User: How can a nanobody grip a site where a row of glutamates lies beside a nonpolar patch and a proline-rich loop? The target is a bacterial addiction module antidote protein of the HigA family.

Target: MAQLPPITPGELLSEEFLEPMGITPYRLAKEIGVPLTRIGAILKQGRSITADTDLRLCRFFGLSEGYWLRAQALHDLVVQRRQIADQLERIHPHQPATV

Starting nanobody: QVQLVESGGGLVQPGRSLRLSCAASGYTRKMPGTAWYRQAPGKQRELVASIFILGRAIYADSVKGRFTISRDNGKNTVYLQMNSLKPEDTAVYYCNVNFGEYWGQGTQVTVSS

Predicted complex (target, then binder):
């Protein structure tokens, strides 16, 4: 059985924040001062979280800076590792300088 | 100040089970991005399992079907039930929250005859 993908930043925003809190994308965009189209792209089109967006979302939701960037990094690393596992096996870790 | 304390590690024989706990103090939000990682000697730290607020869980292929991550939101505690342990599961196990913002000190799990 295929493994489930990790949560995307858009899914995280929708399922773990907006839906439980009853906050619409329109209200969110207004509250954090960004175009609604940016929120829509994140939620529906998988737009990457920028530092600007991370800071605004973290301020609004009371999260430590980097929360959304770290979530995005986890997602991207897990997905990419599944795709290139064999290639990674062929890369040998650099040993600390022996002298 | 957020502190994470892992417990439940130890030395066990292959085929046995352990249950790890990660208790958070000073942490007042129930946020997604809680996970268990492990690091075996000479290897890179790897994701073992992650759980999100609405119950979606993901697992490393090597532990799927044997390990279960769960959360008790009322106690700010996350668990890792590890069944059918193998020597390859030997590692220091770490929990984290908020996608790696806070980490515990780790608990040693050793699976050996």
């Amino acid at each position: 059985m295929a493994q489930l993908p990790p949560i995307t930043p858009g899914e995280l925003l929708s399922e773990e924040f907006l839906e439980p809190m009853g906050i619409t994308p329109y209200r969110l965009a207004k509250e954090i001062g960004v175009p609604l189209t940016r929120i829509g792209a994140i939620l529906k089109q998988g737009r990457s979280i920028t530092a600007d967006t991370d800071l605004r979302l973290c301020r609004f939701f009371g999260l430590s800076e980097g929360y959304w960037l770290r979530a995005q990094a986890l997602h991207d690393l897990v997905v990419q590792r599944r795709q290139i596992a064999d290639q990674l096996e062929r890369i040998h870790p650099h040993q600390p300088a022996t002298v | 100040q957020v502190q994470l304390v892992e417990s439940g590690g130890g030395l066990v024989q292959p085929g046995r089970s352990l249950r790890l706990s990660c208790a958070a103090s000073g942490y007042t939000r129930k946020m997604p991005g809680t996970a268990w990682y492990r690091q075996a000697p000479g290897k890179q730290r790897e994701l073992v399992a992650s759980i999100f607020i609405l119950g979606r869980a993901i697992y490393a292929d090597s532990v799927k079907g044997r390990f279960t991550i769960s959360r008790d939101n009322g106690k700010n505690t996350v668990y890792l039930q590890m069944n059918s342990l193998k020597p390859e599961d030997t590692a220091v196990y770490y929990c984290n929250v908020n996608f790696g913002e806070y980490w515990g000190q780790g608990t040693q799990v050793t699976v050996s005859s």

Advisor: It has to cover the nonpolar surface while leaving charges and backbone groups with partners or access to water. The structures and binding outcomes here are all in silico predictions, not measurements.

Each round compares one binder mutation with the parent sequence, the best design so far, and only improvements carry forward. Numbering is sequential along each chain, without an antibody scheme.

User: In CDR2, F52 rests against target I7. What does F to G at position 52 do?

Advisor: It is predicted to destabilize the complex. Glycine only grazes target E16, and removing the ring probably leaves the nonpolar I7 less covered. F52 stays.

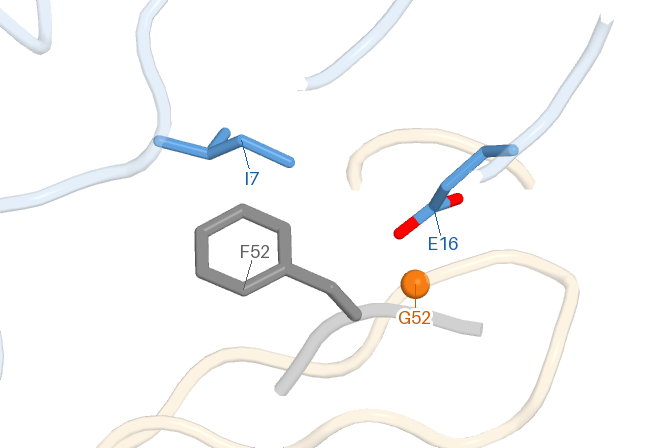
F to G at position 52, with the old side chain gray, the new residue orange, and target I7 and E16 blue. Each close-up shows one of several predicted models, with close polar atoms joined by dashes; the text goes by what most predictions agree on, which may be fewer bonds.

User: Nearby, L54 lies against target E15 and E16, and its backbone hydrogen-bonds to E16. What about L to R at position 54?

Advisor: This mutation is predicted to stabilize the complex, so R54 joins the parent sequence. Arginine still lies along E15 and adds a salt bridge to target E19, although its E16 contacts go and binder P32 leaves target Y67. A long, positive side chain likely suits this acidic helix better than leucine.

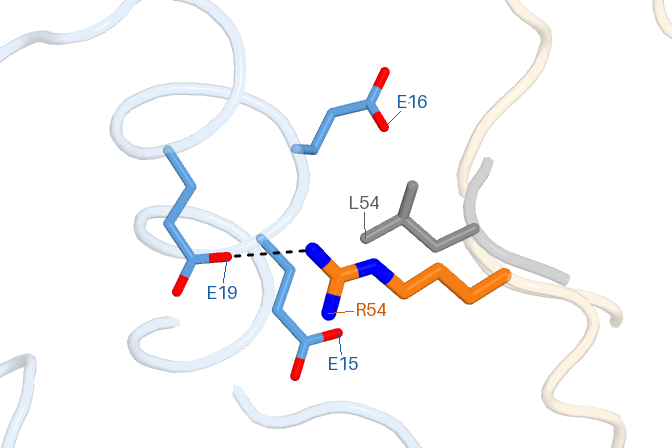
L to R at position 54, with target E15, E16 and E19.

User: In CDR3, Y102 only brushes target S64. How does Y to N at position 102 fare?

Advisor: Strong destabilization of the complex is predicted. Asparagine makes no lasting contact with the target, but losing so slight a touch doesn't explain so large an effect.

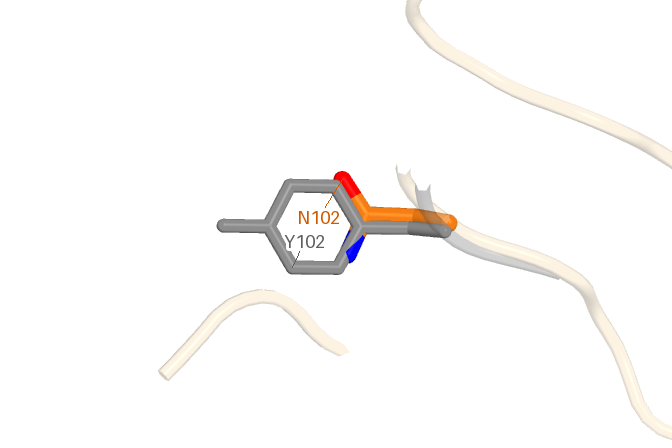
Y to N at position 102, with the old binder overlaid on the new pose and no target residue near enough to draw.

User: R56 in CDR2 hydrogen-bonds to the backbone of target P5 and P6, leans on I7 and forms a salt bridge with E11. What follows from R to S at position 56?

Advisor: The complex is predicted to be far less stable. No reliable pose emerges, but serine is presumably too short to link the loop to E11, and it has no charge to pair with that glutamate.

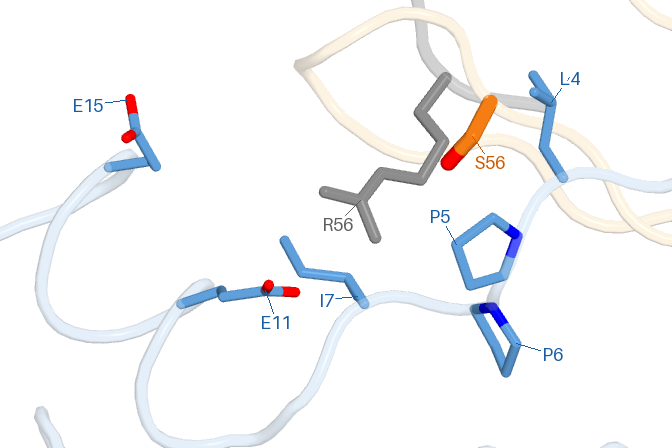
R to S at position 56, with target P5, P6, I7 and E11.

User: F99 in CDR3 nestles among target L12, Y67, R70, A71 and L74. And F to W at position 99?

Advisor: Tryptophan is predicted to destabilize the complex. It reaches target I7 and hydrogen-bonds to Y67, but leaves L74, and the pose shifts. Binder R29 loses its hydrogen bond to the target's F61 backbone, binder R56 its salt bridge to target E11, and binder I58 its contact with target P6. The larger ring seems to fit only at the expense of contacts elsewhere.

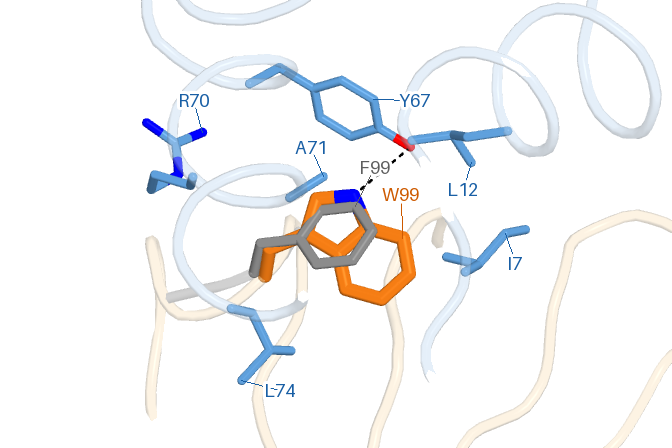
F to W at position 99, with target I7, L12, Y67, R70, A71 and L74.

User: With F99 back in that pocket, what about F to L at position 99?

Advisor: That is predicted to destabilize the complex severely. Leucine touches target Y67 and A71 and makes a backbone hydrogen bond to R70, but misses L12 and L74. Binder P32 and R54 gain contacts, while binder R29 loses its bond to target F61. A smaller, branched side chain probably cannot fill the space as the flat ring does.

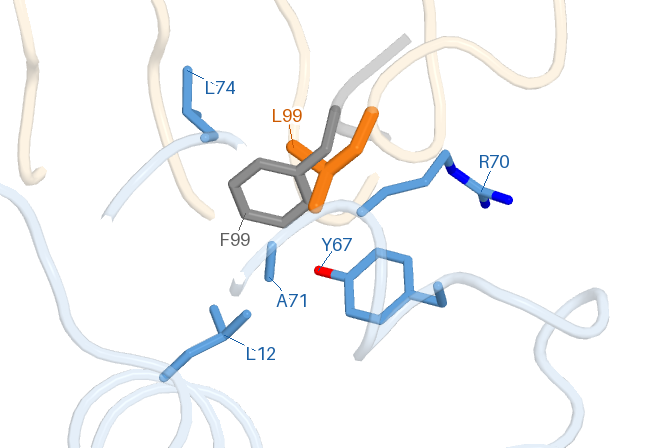
F to L at position 99, with target L12, Y67, R70, A71 and L74.

User: Binder R56 still ties the target's P5 and P6 backbone to E11. What happens with R to I at position 56?

Advisor: The prediction is a much less stable complex, with no dependable pose. Isoleucine's hydrocarbon side chain can form neither hydrogen bonds nor a salt bridge, which likely accounts for the loss.

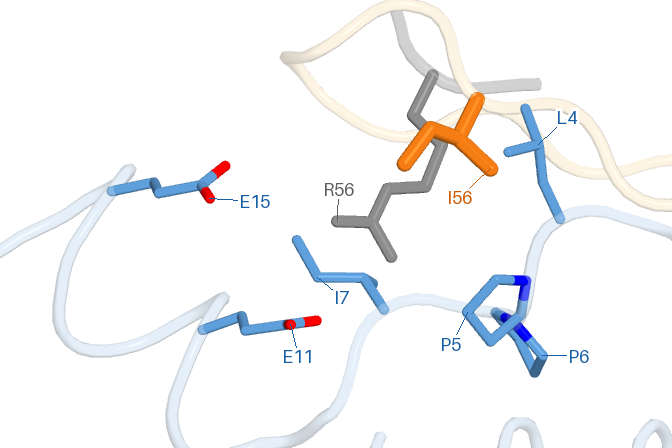
R to I at position 56, with target P5, P6, I7 and E11.

User: I58 in CDR2 sits against target P6 and V78. How does I to N at position 58 turn out?

Advisor: It is predicted to destabilize the complex. Asparagine meets target L4 instead, and the binder shifts. Binder G33, L47 and F52 find new contacts, but binder R29 and N98 lose hydrogen bonds and F99 comes away from target Y67. A polar amide is probably a poor partner for proline and valine.

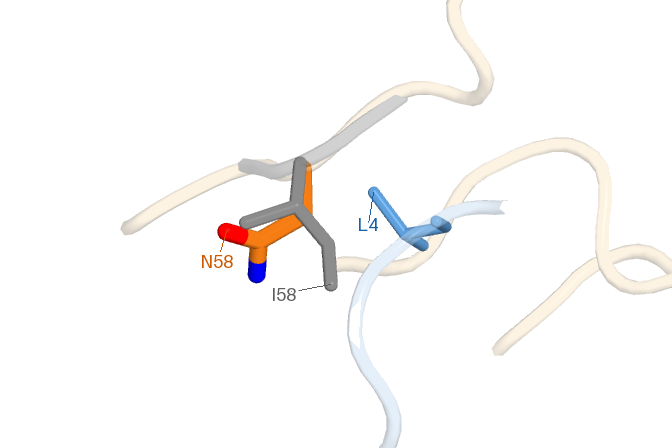
I to N at position 58, with target L4 and the old binder overlaid on the new pose.

User: I53, also in CDR2, touches target I7, E15 and E16. What does I to G at position 53 do?

Advisor: This one is predicted to stabilize the complex greatly, and G53 joins R54 in the parent sequence. Glycine itself hardly meets E16, but binder K30 now forms a salt bridge with that glutamate, and binder R56 gains contact with target L4. Removing the side chain may clear room for the lysine, or let CDR2 adopt a backbone shape that other residues resist.

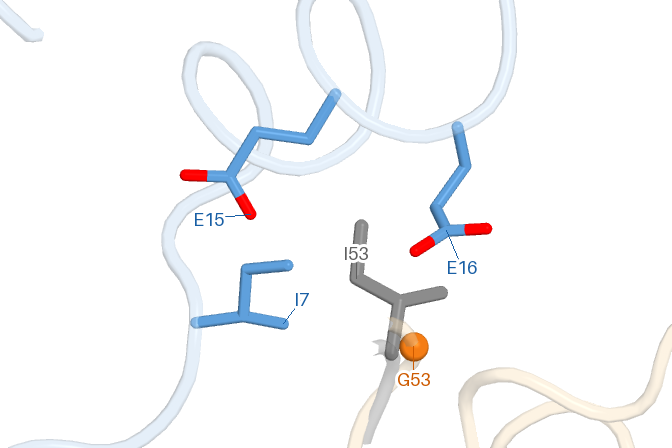
I to G at position 53, with target I7, E15 and E16.

User: In this new parent sequence, R56 touches target L4 and keeps its bonds to P5, P6 and E11. How does R to I at position 56 fare here?

Advisor: Again it is predicted to destabilize the complex sharply, and the binder's placement is uncertain. The change at position 53 apparently leaves arginine's polar bonds just as necessary.

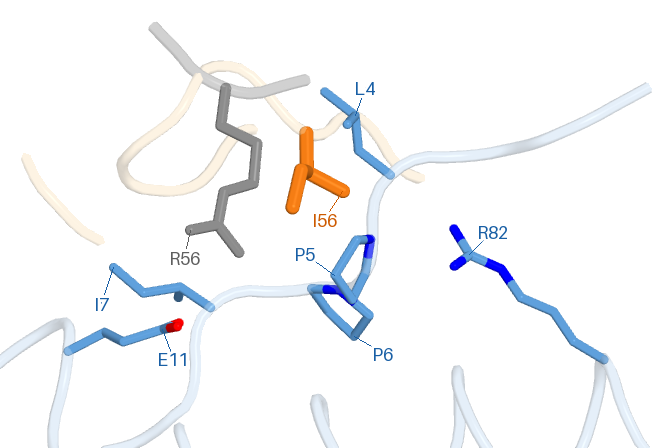
R to I at position 56, with target L4, P5, P6 and E11.

User: Binder G53 only skims target E16. What about G to L at position 53?

Advisor: A large loss of complex stability is predicted. Leucine presses on E16, which binder P32 no longer touches. Binder R56 trades target L4 for I7, and binder F99 loses I7. Bulk here seems to disturb how the neighbors settle.

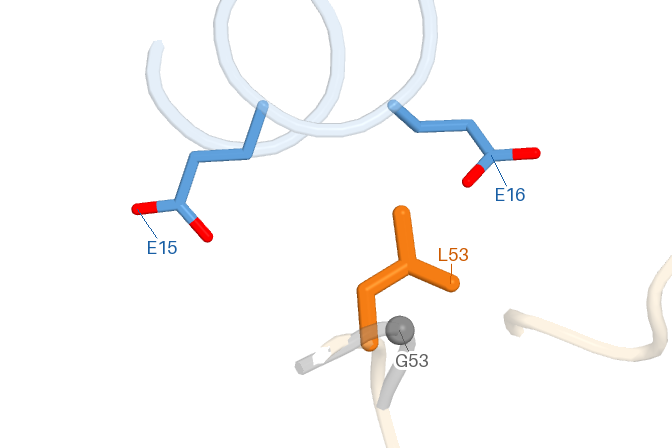
G to L at position 53, with target E15 and E16.

User: Binder Y102 still has its glancing contact with target S64. And Y to W at position 102?

Advisor: The mutation is predicted to destabilize the complex strongly. Tryptophan finds no consistent partner, and binder F99 loses target I7. The contacts explain little, though tyrosine may help shape CDR3 in a way that neither asparagine nor tryptophan can.

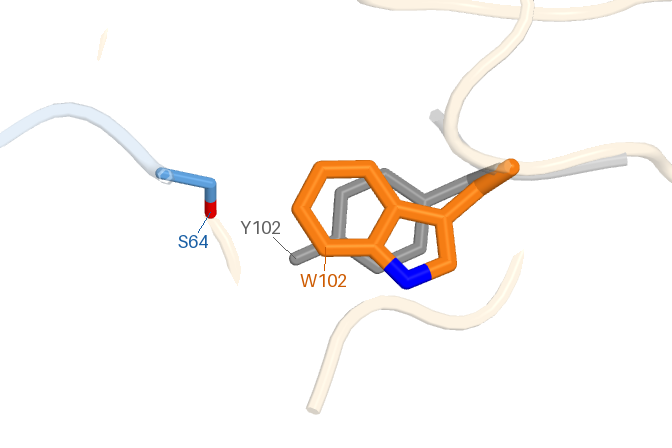
Y to W at position 102, with target S64.

User: What does R to T at position 56 do, where arginine spans from the target's L4, P5 and P6 to E11?

Advisor: Threonine is predicted to leave the complex far less stable. It retains only the L4 contact, while binder R54 loses its salt bridge to target E19 and F99 parts from target I7. Its hydroxyl probably sits too close to the binder's backbone to reach arginine's polar partners.

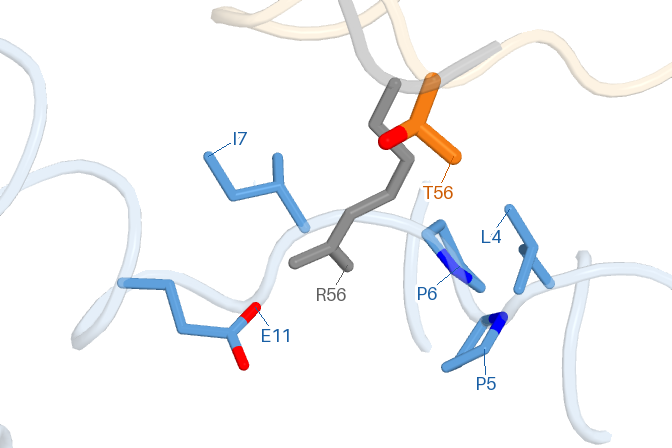
R to T at position 56, with target L4, P5, P6 and E11.

User: Starting from those same arginine contacts, what about R to S at position 56 now that G53 is present?

Advisor: Severe destabilization of the complex is predicted in this round too. Serine holds no steady contact with the target, consistent with a need for both length and charge.

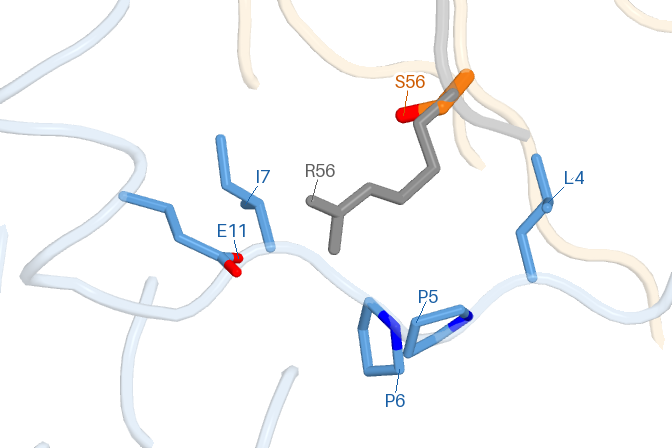
R to S at position 56, with target L4, P5, P6 and E11.

User: How does G to N at position 53 fare, where glycine scarcely reaches target E16?

Advisor: It is predicted to destabilize the complex greatly. Asparagine lies against E16 and makes a backbone hydrogen bond to it, while binder R56 loses target L4. Since isoleucine, leucine and asparagine all trail glycine, space or backbone freedom likely matters more here than polarity.

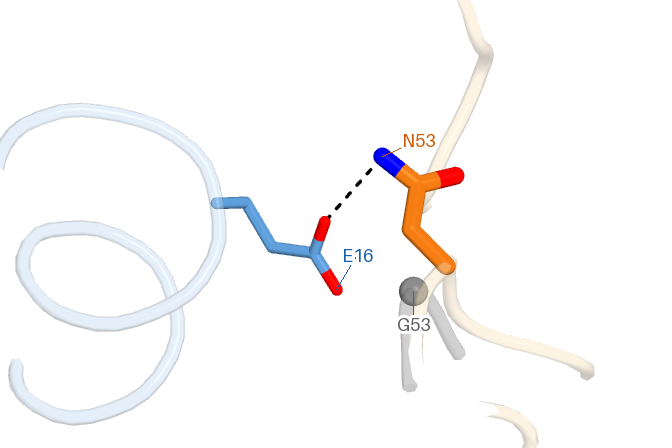
G to N at position 53, with target E16.

User: Binder F99 now touches target I7 as well as L12, Y67, R70, A71 and L74. What does F to L at position 99 do in this setting?

Advisor: The complex is predicted to be heavily destabilized. The pose is too uncertain for contacts to be read, but an underfilled pocket is again plausible.

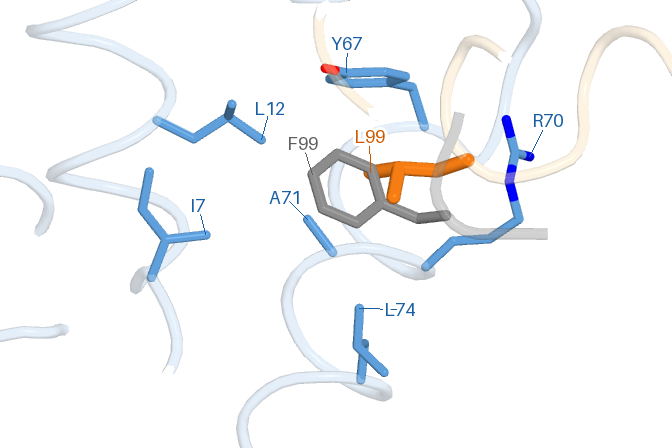
F to L at position 99, with target I7, L12, Y67, R70, A71 and L74.

User: And R to K at position 56, given arginine's contacts with target L4, the P5 and P6 backbone, and E11?

Advisor: Lysine is also predicted to destabilize the complex strongly. It keeps the E11 salt bridge but loses the loop contacts. Binder P32 also leaves target L12 and E16, and F99 leaves target I7. Charge alone appears insufficient: arginine's broad guanidinium group can donate hydrogen bonds to the loop while pairing with the glutamate.

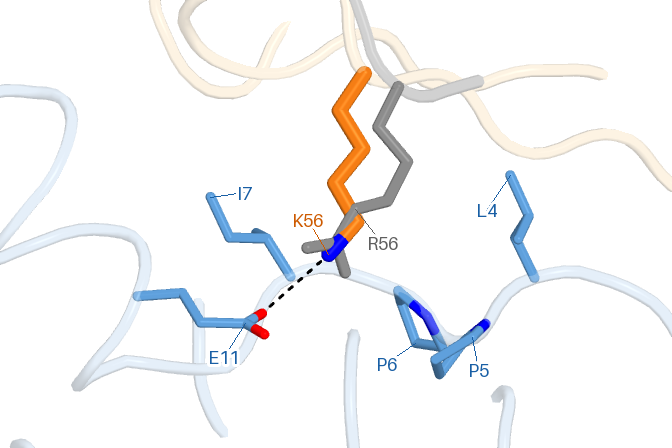
R to K at position 56, with target L4, P5, P6 and E11.

User: Which design comes out best overall, and what does this target want from a binder?

Advisor: The best carries L to R at position 54 and I to G at position 53, which together are predicted to stabilize the complex greatly relative to the start.

Its sequence: QVQLVESGGGLVQPGRSLRLSCAASGYTRKMPGTAWYRQAPGKQRELVASIFGRGRAIYADSVKGRFTISRDNGKNTVYLQMNSLKPEDTAVYYCNVNFGEYWGQGTQVTVSS

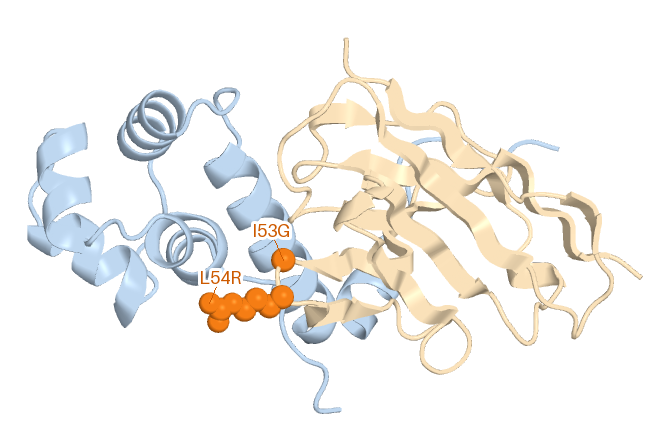
The whole final complex, with the target pale blue, the binder pale orange, and the mutated positions 53 and 54 as orange spheres.

The predictions favor positive side chains facing the target's glutamates: binder R56 with E11, K30 with E16, and R54 with E19. At position 56 they favor arginine specifically, which also bonds to the backbone of the target's proline-rich loop.

For the nonpolar surface, they favor phenylalanine at position 99, in the pocket around target L12, Y67 and L74, along with F52 against target I7 and I58 against target P6 and V78. Glycine is preferred at position 53 and tyrosine at 102, although neither makes much contact. Binder R29, N98 and E101 add modelled polar bonds around target F61, S64 and R70, but no round tests them.

The mutations to avoid, by these predictions, are those that replace R56, even with lysine, put a bulky side chain at 53, shrink or enlarge F99, strip the ring from F52, make I58 polar, or exchange Y102.